The site on RlpA, a probable endolytic peptidoglycan transglycosylase, poses a mixed chemical problem: aromatic rings lie among basic side chains and polar loops, so a binder must cover hydrophobic surface while accommodating charge. The binder here is a nanobody. All structures and outcomes come from prediction rather than measurement, and real binding may differ.

Target sequence: MKYLLLLSFCFLFLQGKAQKSDPSNEPDSIKKTVLATYYHRKFEGRRTTSGAKYRAKKFTAAHRTLPMGTLVTVTNPDNGKSVIVKVNDRGPYSKKLAIDLSESAAKEIGIYHKGIAKVSLAYTVE

Starting nanobody: EVQLVESGGGVVQPGGSLRLSCAASGFTLSDYNMYWYRQAAGIERELIATILINGATWYVDSVKGRFTISRDNSENTMYLQMNSLRAEDTGLYYCARARPPGSTDMYWGQGTLVTVSS

Modelled complex:
Amino acid sequence: MKYLLLLSFCFLFLQGKAQKSDPSNEPDSIKKTVLATYYHRKFEGRRTTSGAKYRAKKFTAAHRTLPMGTLVTVTNPDNGKSVIVKVNDRGPYSKKLAIDLSESAAKEIGIYHKGIAKVSLAYTVE
Amino acid sequence: EVQLVESGGGVVQPGGSLRLSCAASGFTLSDYNMYWYRQAAGIERELIATILINGATWYVDSVKGRFTISRDNSENTMYLQMNSLRAEDTGLYYCARARPPGSTDMYWGQGTLVTVSS
Repeated sequence: MKYLLLLSFCFLFLQGKAQKSDPSNEPDSIKKTVLATYYHRKFEGRRTTSGAKYRAKKFTAAHRTLPMGTLVTVTNPDNGKSVIVKVNDRGPYSKKLAIDLSESAAKEIGIYHKGIAKVSLAYTVE
Repeated sequence: EVQLVESGGGVVQPGGSLRLSCAASGFTLSDYNMYWYRQAAGIERELIATILINGATWYVDSVKGRFTISRDNSENTMYLQMNSLRAEDTGLYYCARARPPGSTDMYWGQGTLVTVSS
């Protein structure tokens, strides 16, 4: 009886580990302060440049040049909250605005209420 | 075709007021987060005000309390009421519409010039 109970409790802890890592501490990471916006949930199901559909509840982003699949740590300097997003779309091509987050990512770091805010990006370029 | 046309810019003395308009066509303005930007000579465009789809607003600190963003959905028009204008407010003022996934850039107007001089 001692072997089967451990498997059921392991599922409860999987959710927390994804947010403890800080890619900004990795070797060769690039750190930049930029403006970020987000895609509203009304765009659910719109096709991104990668071919994937936009999902408001997934942590994703658009970036002009980073390879599709690149993981980016996005930090709100005002409250210190971070989220890791996966690049799956191109743009924005404006010089001022460097990243569009999914709605859930913007909410996670507390920039949803502003619509656009300064954030810190950290990523590794291969 | 999406178009944004700003108007209402002009020359005004410090302490004065102007009301900018952004007339939208080709889309319903209230379906998008909308923005006002300004650009001083030799400087990058800066975001100064946002009105979200749900009507919530945000302002950069340098204009908060002096500028008010609003919209009139029946006219498909967004406004920026600018009070207590300062020399530092001089620049080109642009309205912009949020970009949907897969698009290349935000949609920008052509800008309207505001000059605050004594």

Numbering is sequential along each chain, with no antibody scheme applied. Each variant is built on the incumbent, the best design so far, and compared with it.

P101M, in CDR3, scores far below the starting design. The proline rests against target Y39, F43, R46 and Y54, whereas the methionine variant has no reliable binding pose. A compact, rigid ring plausibly suits this largely aromatic pocket better than a long, flexible chain.

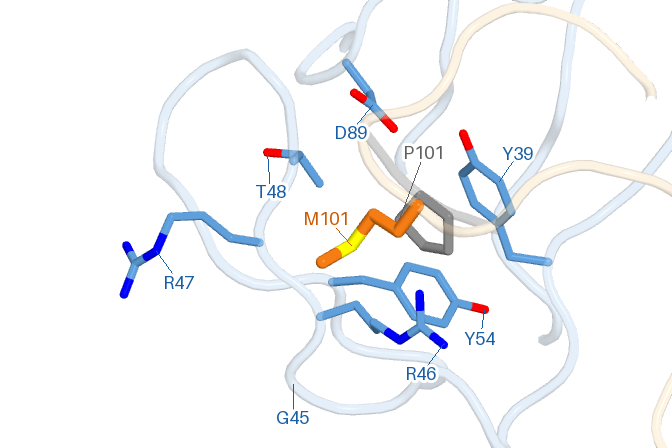
P101M is overlaid on the incumbent's pose near target Y39, R46 and Y54, with the old side chain gray, the new one orange and target residues blue. Each close-up shows one of several predicted models, with close polar atoms joined by dashes; the text counts only contacts that most of the models share.

For R99Q+P100I+P101Y, predicted affinity is much lower. In the incumbent's CDR3, R99 forms a salt bridge with target D100 and hydrogen bonds to target Y39 and the R90 backbone, while both prolines contact target F43 and R46. The variant cannot be placed confidently, and the three effects cannot be separated.

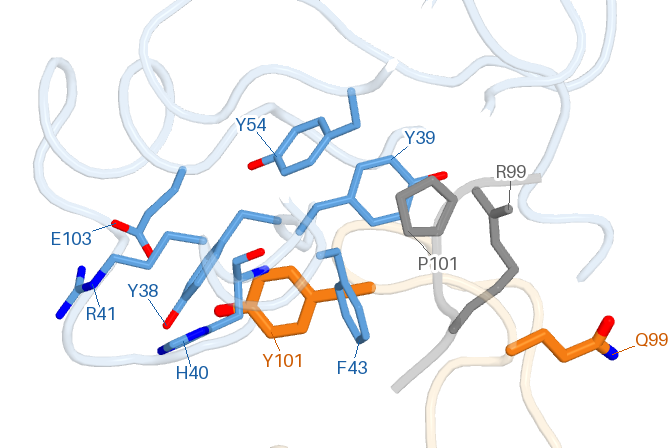
P101Y and R99Q are overlaid on the incumbent's pose near target Y39, F43 and Y54.

P101Y alone comes out far behind in the prediction, with no dependable pose. Aromatic neighbors on the target apparently do not make room for another aromatic ring, and losing proline may also loosen the loop.

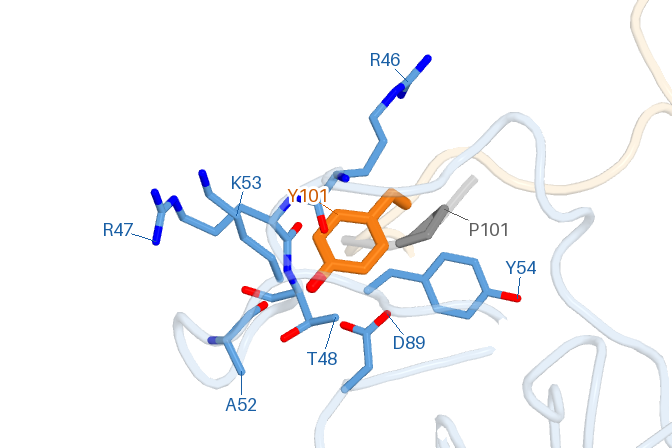
P101Y is superimposed on the incumbent's pose beside target R46, Y54 and D89.

Y32H+Y35F+R99K is expected to reduce affinity sharply. Beforehand, CDR1 residues Y32 and Y35 lie against target F43 and I116, respectively. The replacements keep two rings and a positive charge, yet yield no trustworthy pose from which to assign a cause.

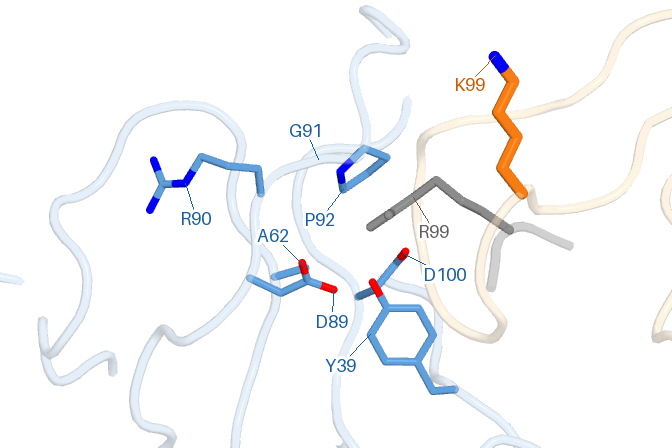
R99K is overlaid on the incumbent's pose near target Y39, R90 and D100.

L52H+R99G+S103N scores above the starting design and becomes the incumbent. In CDR2, leucine's contact with target H113 gives way to a histidine that lies against target Y38 and G115 and hydrogen bonds to the Y38 backbone. In CDR3, G99 gives up arginine's polar network and only grazes target Y39, while N103 loses serine's faint contact with target R90.

Elsewhere, binder N54 gains a hydrogen bond to target Y38, and binder Y35 and I53 reach target L97 and F43, respectively. Binder D31 loses its backbone hydrogen bond to target K42. Better seating of CDR2 may outweigh the losses, though no single replacement can take the credit.

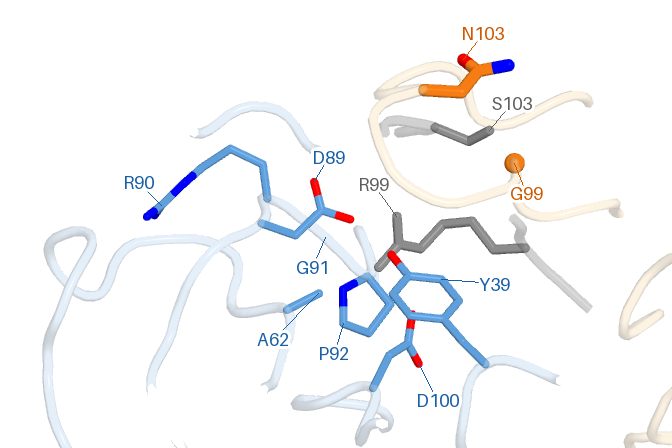
R99G and S103N appear with target Y39, R90 and D100.

The predicted effect of T104R, in CDR3, is negative. Threonine lies against target Y93; arginine instead contacts target R90 and G91 and forms a salt bridge with target D100. Meanwhile, both CDR2 hydrogen bonds to target Y38 disappear, as does the contact between binder I53 and target F43. The new charge pair seems to come at CDR2's expense.

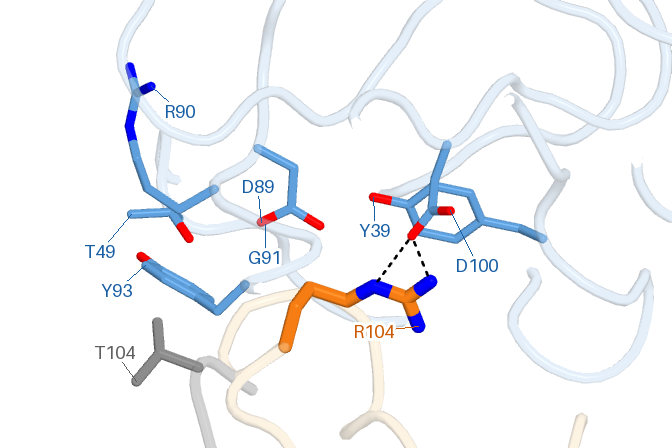
T104R is shown among target R90, G91, Y93 and D100.

G102E, also in CDR3, scores far below the incumbent. The glycine backbone hydrogen bonds to target D89, and the variant has no convincing pose. Glutamate may crowd this close approach while bringing two negative charges together.

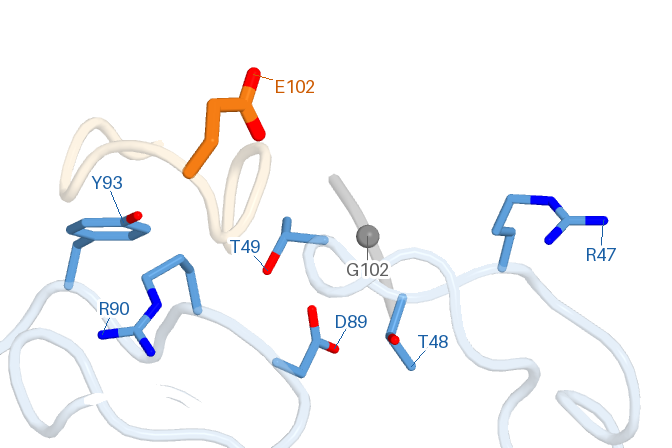
G102E is laid onto the incumbent's pose near target T49, D89 and R90.

With H52L+P101M+T104G, predicted affinity is much lower. The replacements remove side chains that meet target Y38, the aromatic pocket and target Y93, and the resulting placement is uncertain. Given its earlier result, P101M could be sufficient to explain the drop.

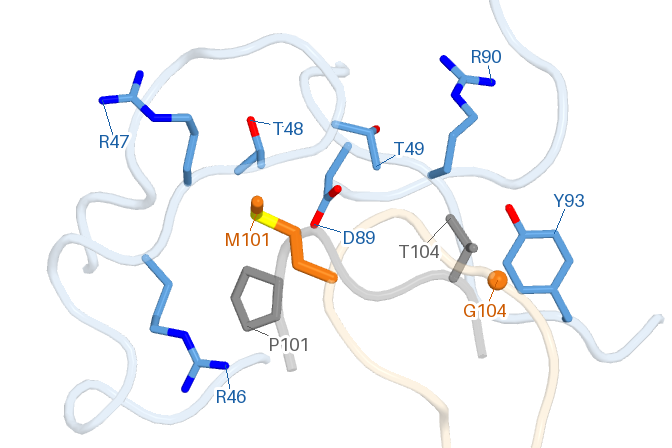
P101M and T104G are overlaid on the incumbent's pose near target R46, D89 and Y93.

N54D+A56V+P101I comes out far behind in the prediction. In the incumbent's CDR2, N54 hydrogen bonds to target Y38 and the Y112 backbone, and A56 touches target K114. No reliable pose emerges. Losing the proline is again a plausible cause, but the CDR2 replacements may contribute.

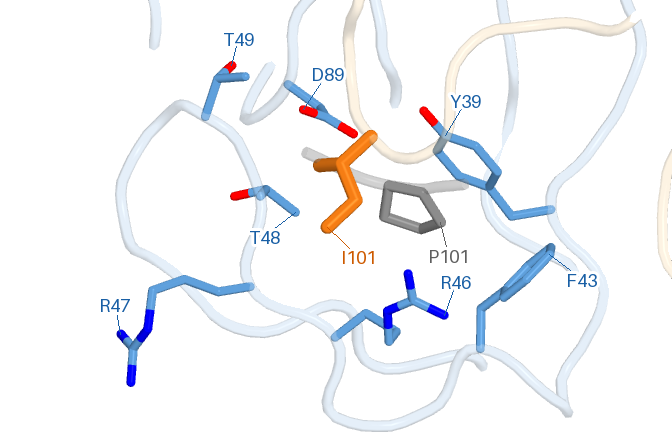
P101I is superimposed on the incumbent's pose beside target Y39, F43 and R46.

T50S, in CDR2, is expected to enhance affinity and is carried forward. Serine keeps the hydroxyl and drops a methyl group, and either residue only brushes target I116. The gains lie elsewhere: binder framework residue L47 meets target K96, and binder N54 settles against target Y112. The smaller side chain may let its neighbors adjust.

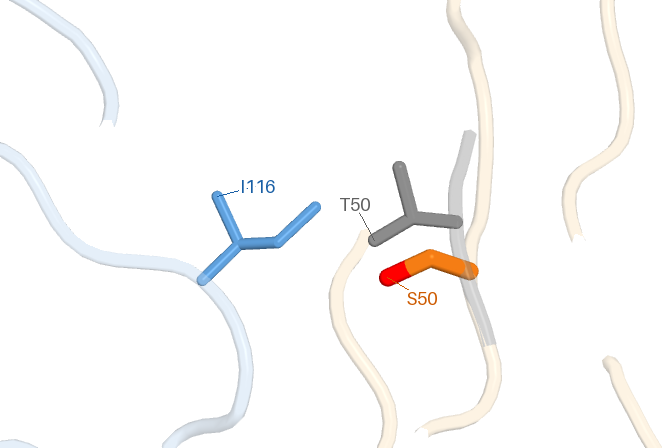
T50S is shown beside target I116.

N103S scores about level with the incumbent and is not kept. Asparagine has no persistent target contact. Serine skims target R90 and Y93, while binder T104 loses its contact with that tyrosine. This reversal suggests that position 103 contributes little to the earlier triple replacement's gain.

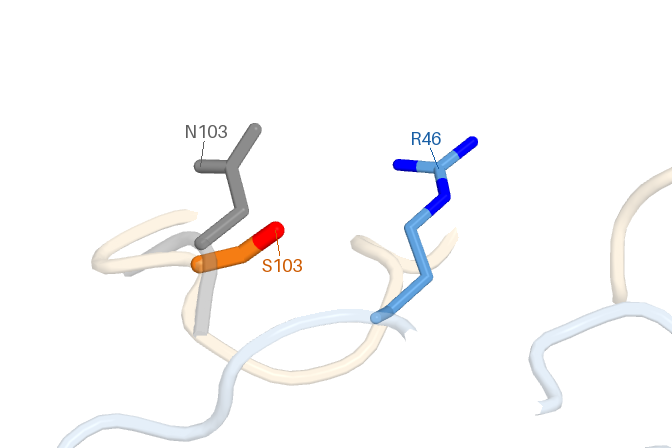
N103S appears with target R46.

For N54Y, the predicted effect is strongly negative. Tyrosine hydrogen bonds to target H40, R41 and Y112, but asparagine's bond to target Y38 is gone. Binder H52 also loses its bond to the Y38 backbone, and binder I53 leaves target K42 and F43. The larger ring appears to find its new partners by displacing the rest of CDR2.

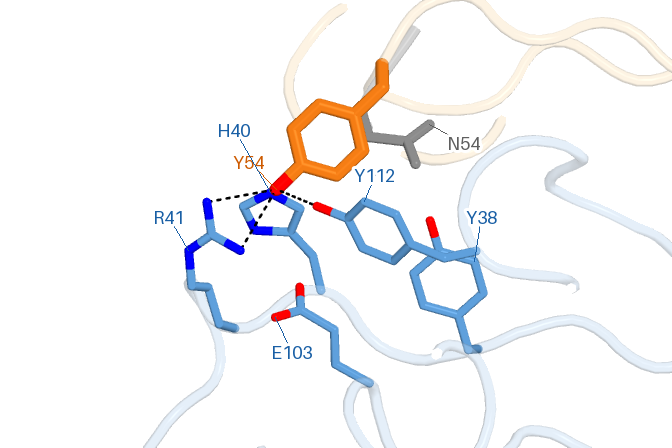
N54Y is shown among target Y38, H40, R41 and Y112.

T104L scores below the incumbent. Leucine keeps the contact with target Y93 and adds target Y39, G91 and P92, while binder Y35 gains target I116. These added contacts do not explain the decline, although both larger residues tried at position 104 fare worse than threonine.

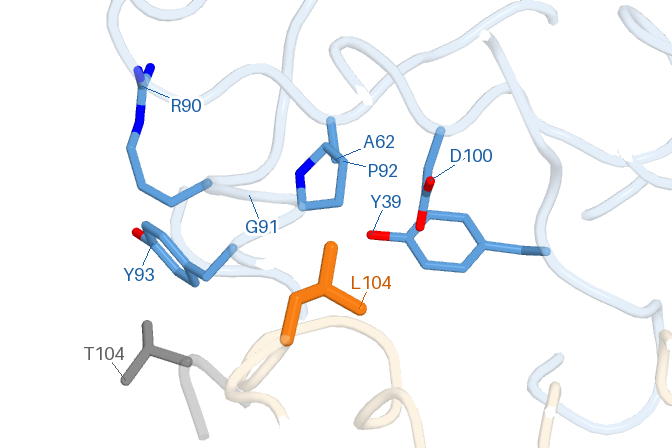
T104L appears with target Y39, G91, P92 and Y93.

I53L+G99L+G102D is expected to reduce affinity greatly. Binder I53 ordinarily spans target H40, K42 and F43, and the two glycines lie by target Y39 and D89. The variant has no dependable pose. An acid at position 102 may be repelled by target D89, as suggested for G102E, but that effect is not isolated here.

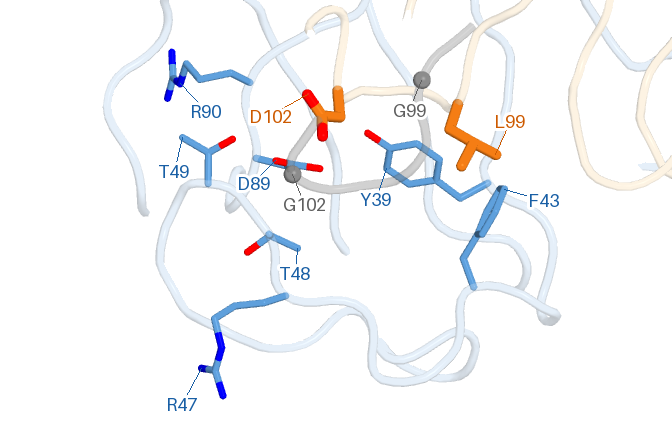
G102D and G99L are overlaid on the incumbent's pose near target Y39, F43 and D89.

G99A leaves predicted affinity essentially unchanged, so glycine stays. Both residues make only glancing contact with target Y39. Binder Y37 gains packing against target S94, while the two contacts that arrived with T50S are lost. There seems to be room for a methyl group, but no net reward.

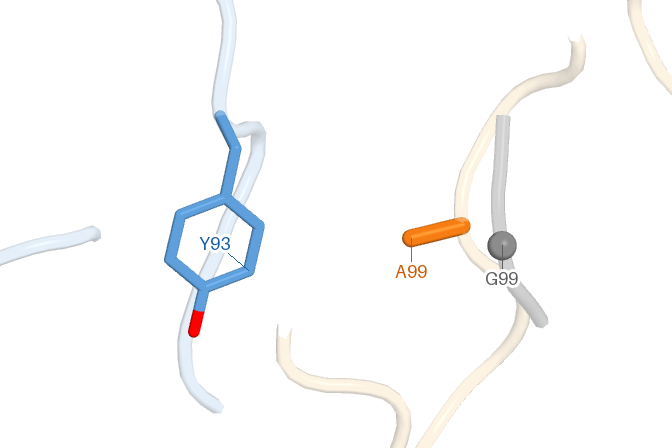
G99A is shown with target Y93.

P101M, now made on the updated incumbent, again comes out far behind in the prediction. Proline still occupies the pocket of target Y39, F43, R46 and Y54, and methionine again gives no credible pose. The replacements adopted elsewhere evidently do not make this proline dispensable.

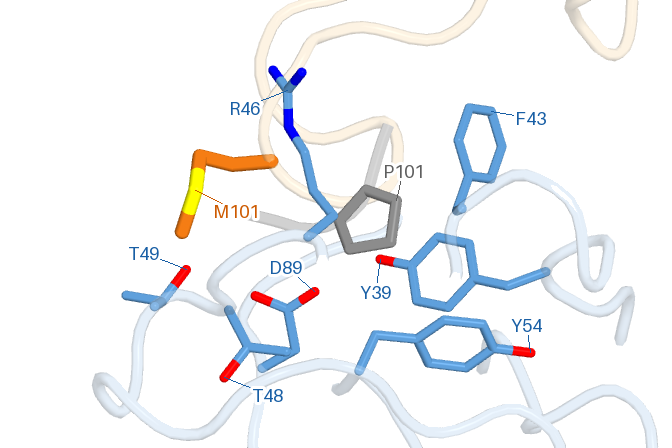
P101M is laid onto the incumbent's pose among target Y39, F43, R46 and Y54.

Predicted affinity is far lower for D31Y+Y35H+G102R. In CDR1, this removes the D31 salt bridge with target K42 and alters the ring lying against target L97; in CDR3, it replaces the glycine beside target D89. Placement is uncertain and the cause unresolved, but a charge complementary to D89 does not rescue this combination.

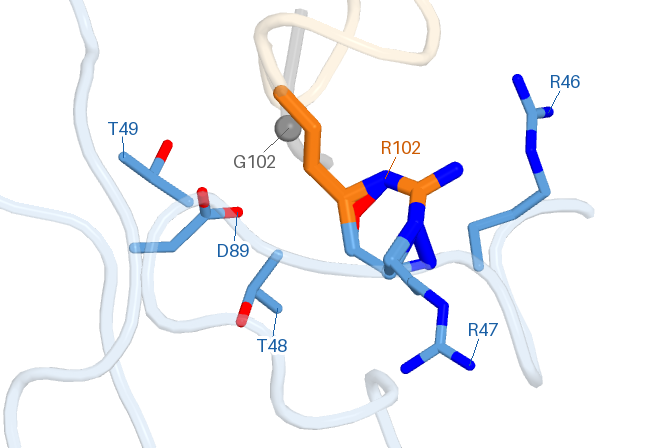
G102R is shown near target R46, T49 and D89.

N33Y+N103D+T104L scores far below the incumbent. CDR1 residue N33 only skirts target T37 and Y38, binder N103 has no lasting partner, and binder T104 meets target Y93. The variant cannot be positioned reliably. Because T104L alone costs less, the added bulk at 33 or charge at 103 probably contributes.

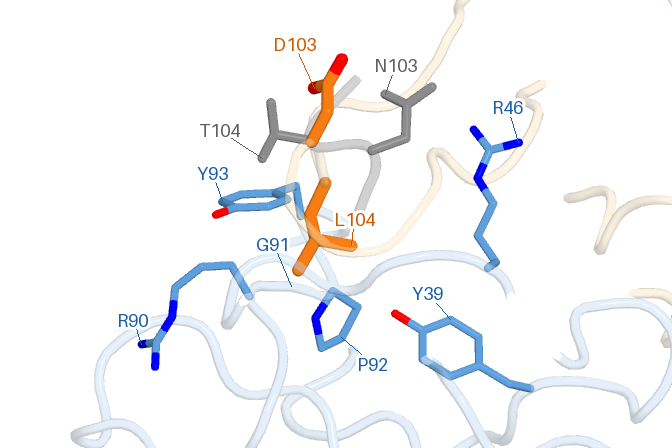
T104L and N103D are overlaid on the incumbent's pose near target R46, R90 and Y93.

The best design overall carries T50S+L52H+R99G+S103N. It scores far above the starting nanobody, and its interface is predicted with moderate confidence.

Final sequence: EVQLVESGGGVVQPGGSLRLSCAASGFTLSDYNMYWYRQAAGIERELIASIHINGATWYVDSVKGRFTISRDNSENTMYLQMNSLRAEDTGLYYCARAGPPGNTDMYWGQGTLVTVSS

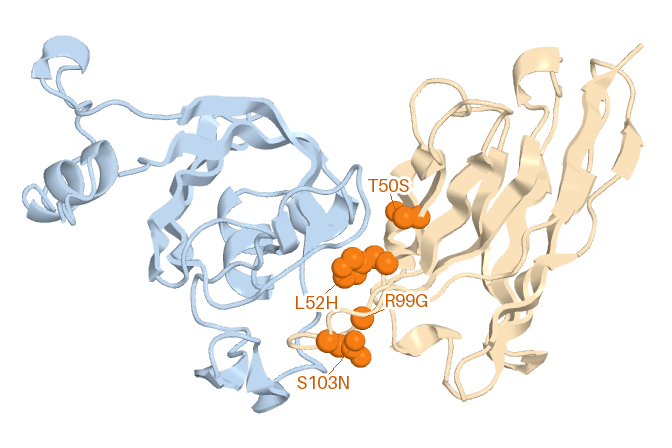
The final complex shows the target in pale blue and the binder in pale orange, with side chains that differ from the start as orange spheres.

Against this target, the predictions favor a compact CDR3. Binder P100 and P101 cover target F43 and R46, with P101 also reaching target Y39 and Y54, and binder G102 offers its backbone to target D89. Every variant that replaces P101 or G102 falls far behind. Small residues suit the nearby binder positions: glycine or alanine at 99, asparagine or serine at 103, and threonine at 104 against target Y93.

In CDR2, the favored arrangement has serine at 50, polar H52 and N54 hydrogen bonding to target Y38, and hydrophobic I53 against target H40, K42 and F43. Around this core, binder D31 and E44 pair with target K42 and K95, and binder Y32, Y35 and W58 cover hydrophobic residues, though none of these is tested alone. The predictions argue against bulk at binder positions 54, 101 and 104, against charged side chains at 102, and against new contacts gained at the cost of the hydrogen bonds to target Y38.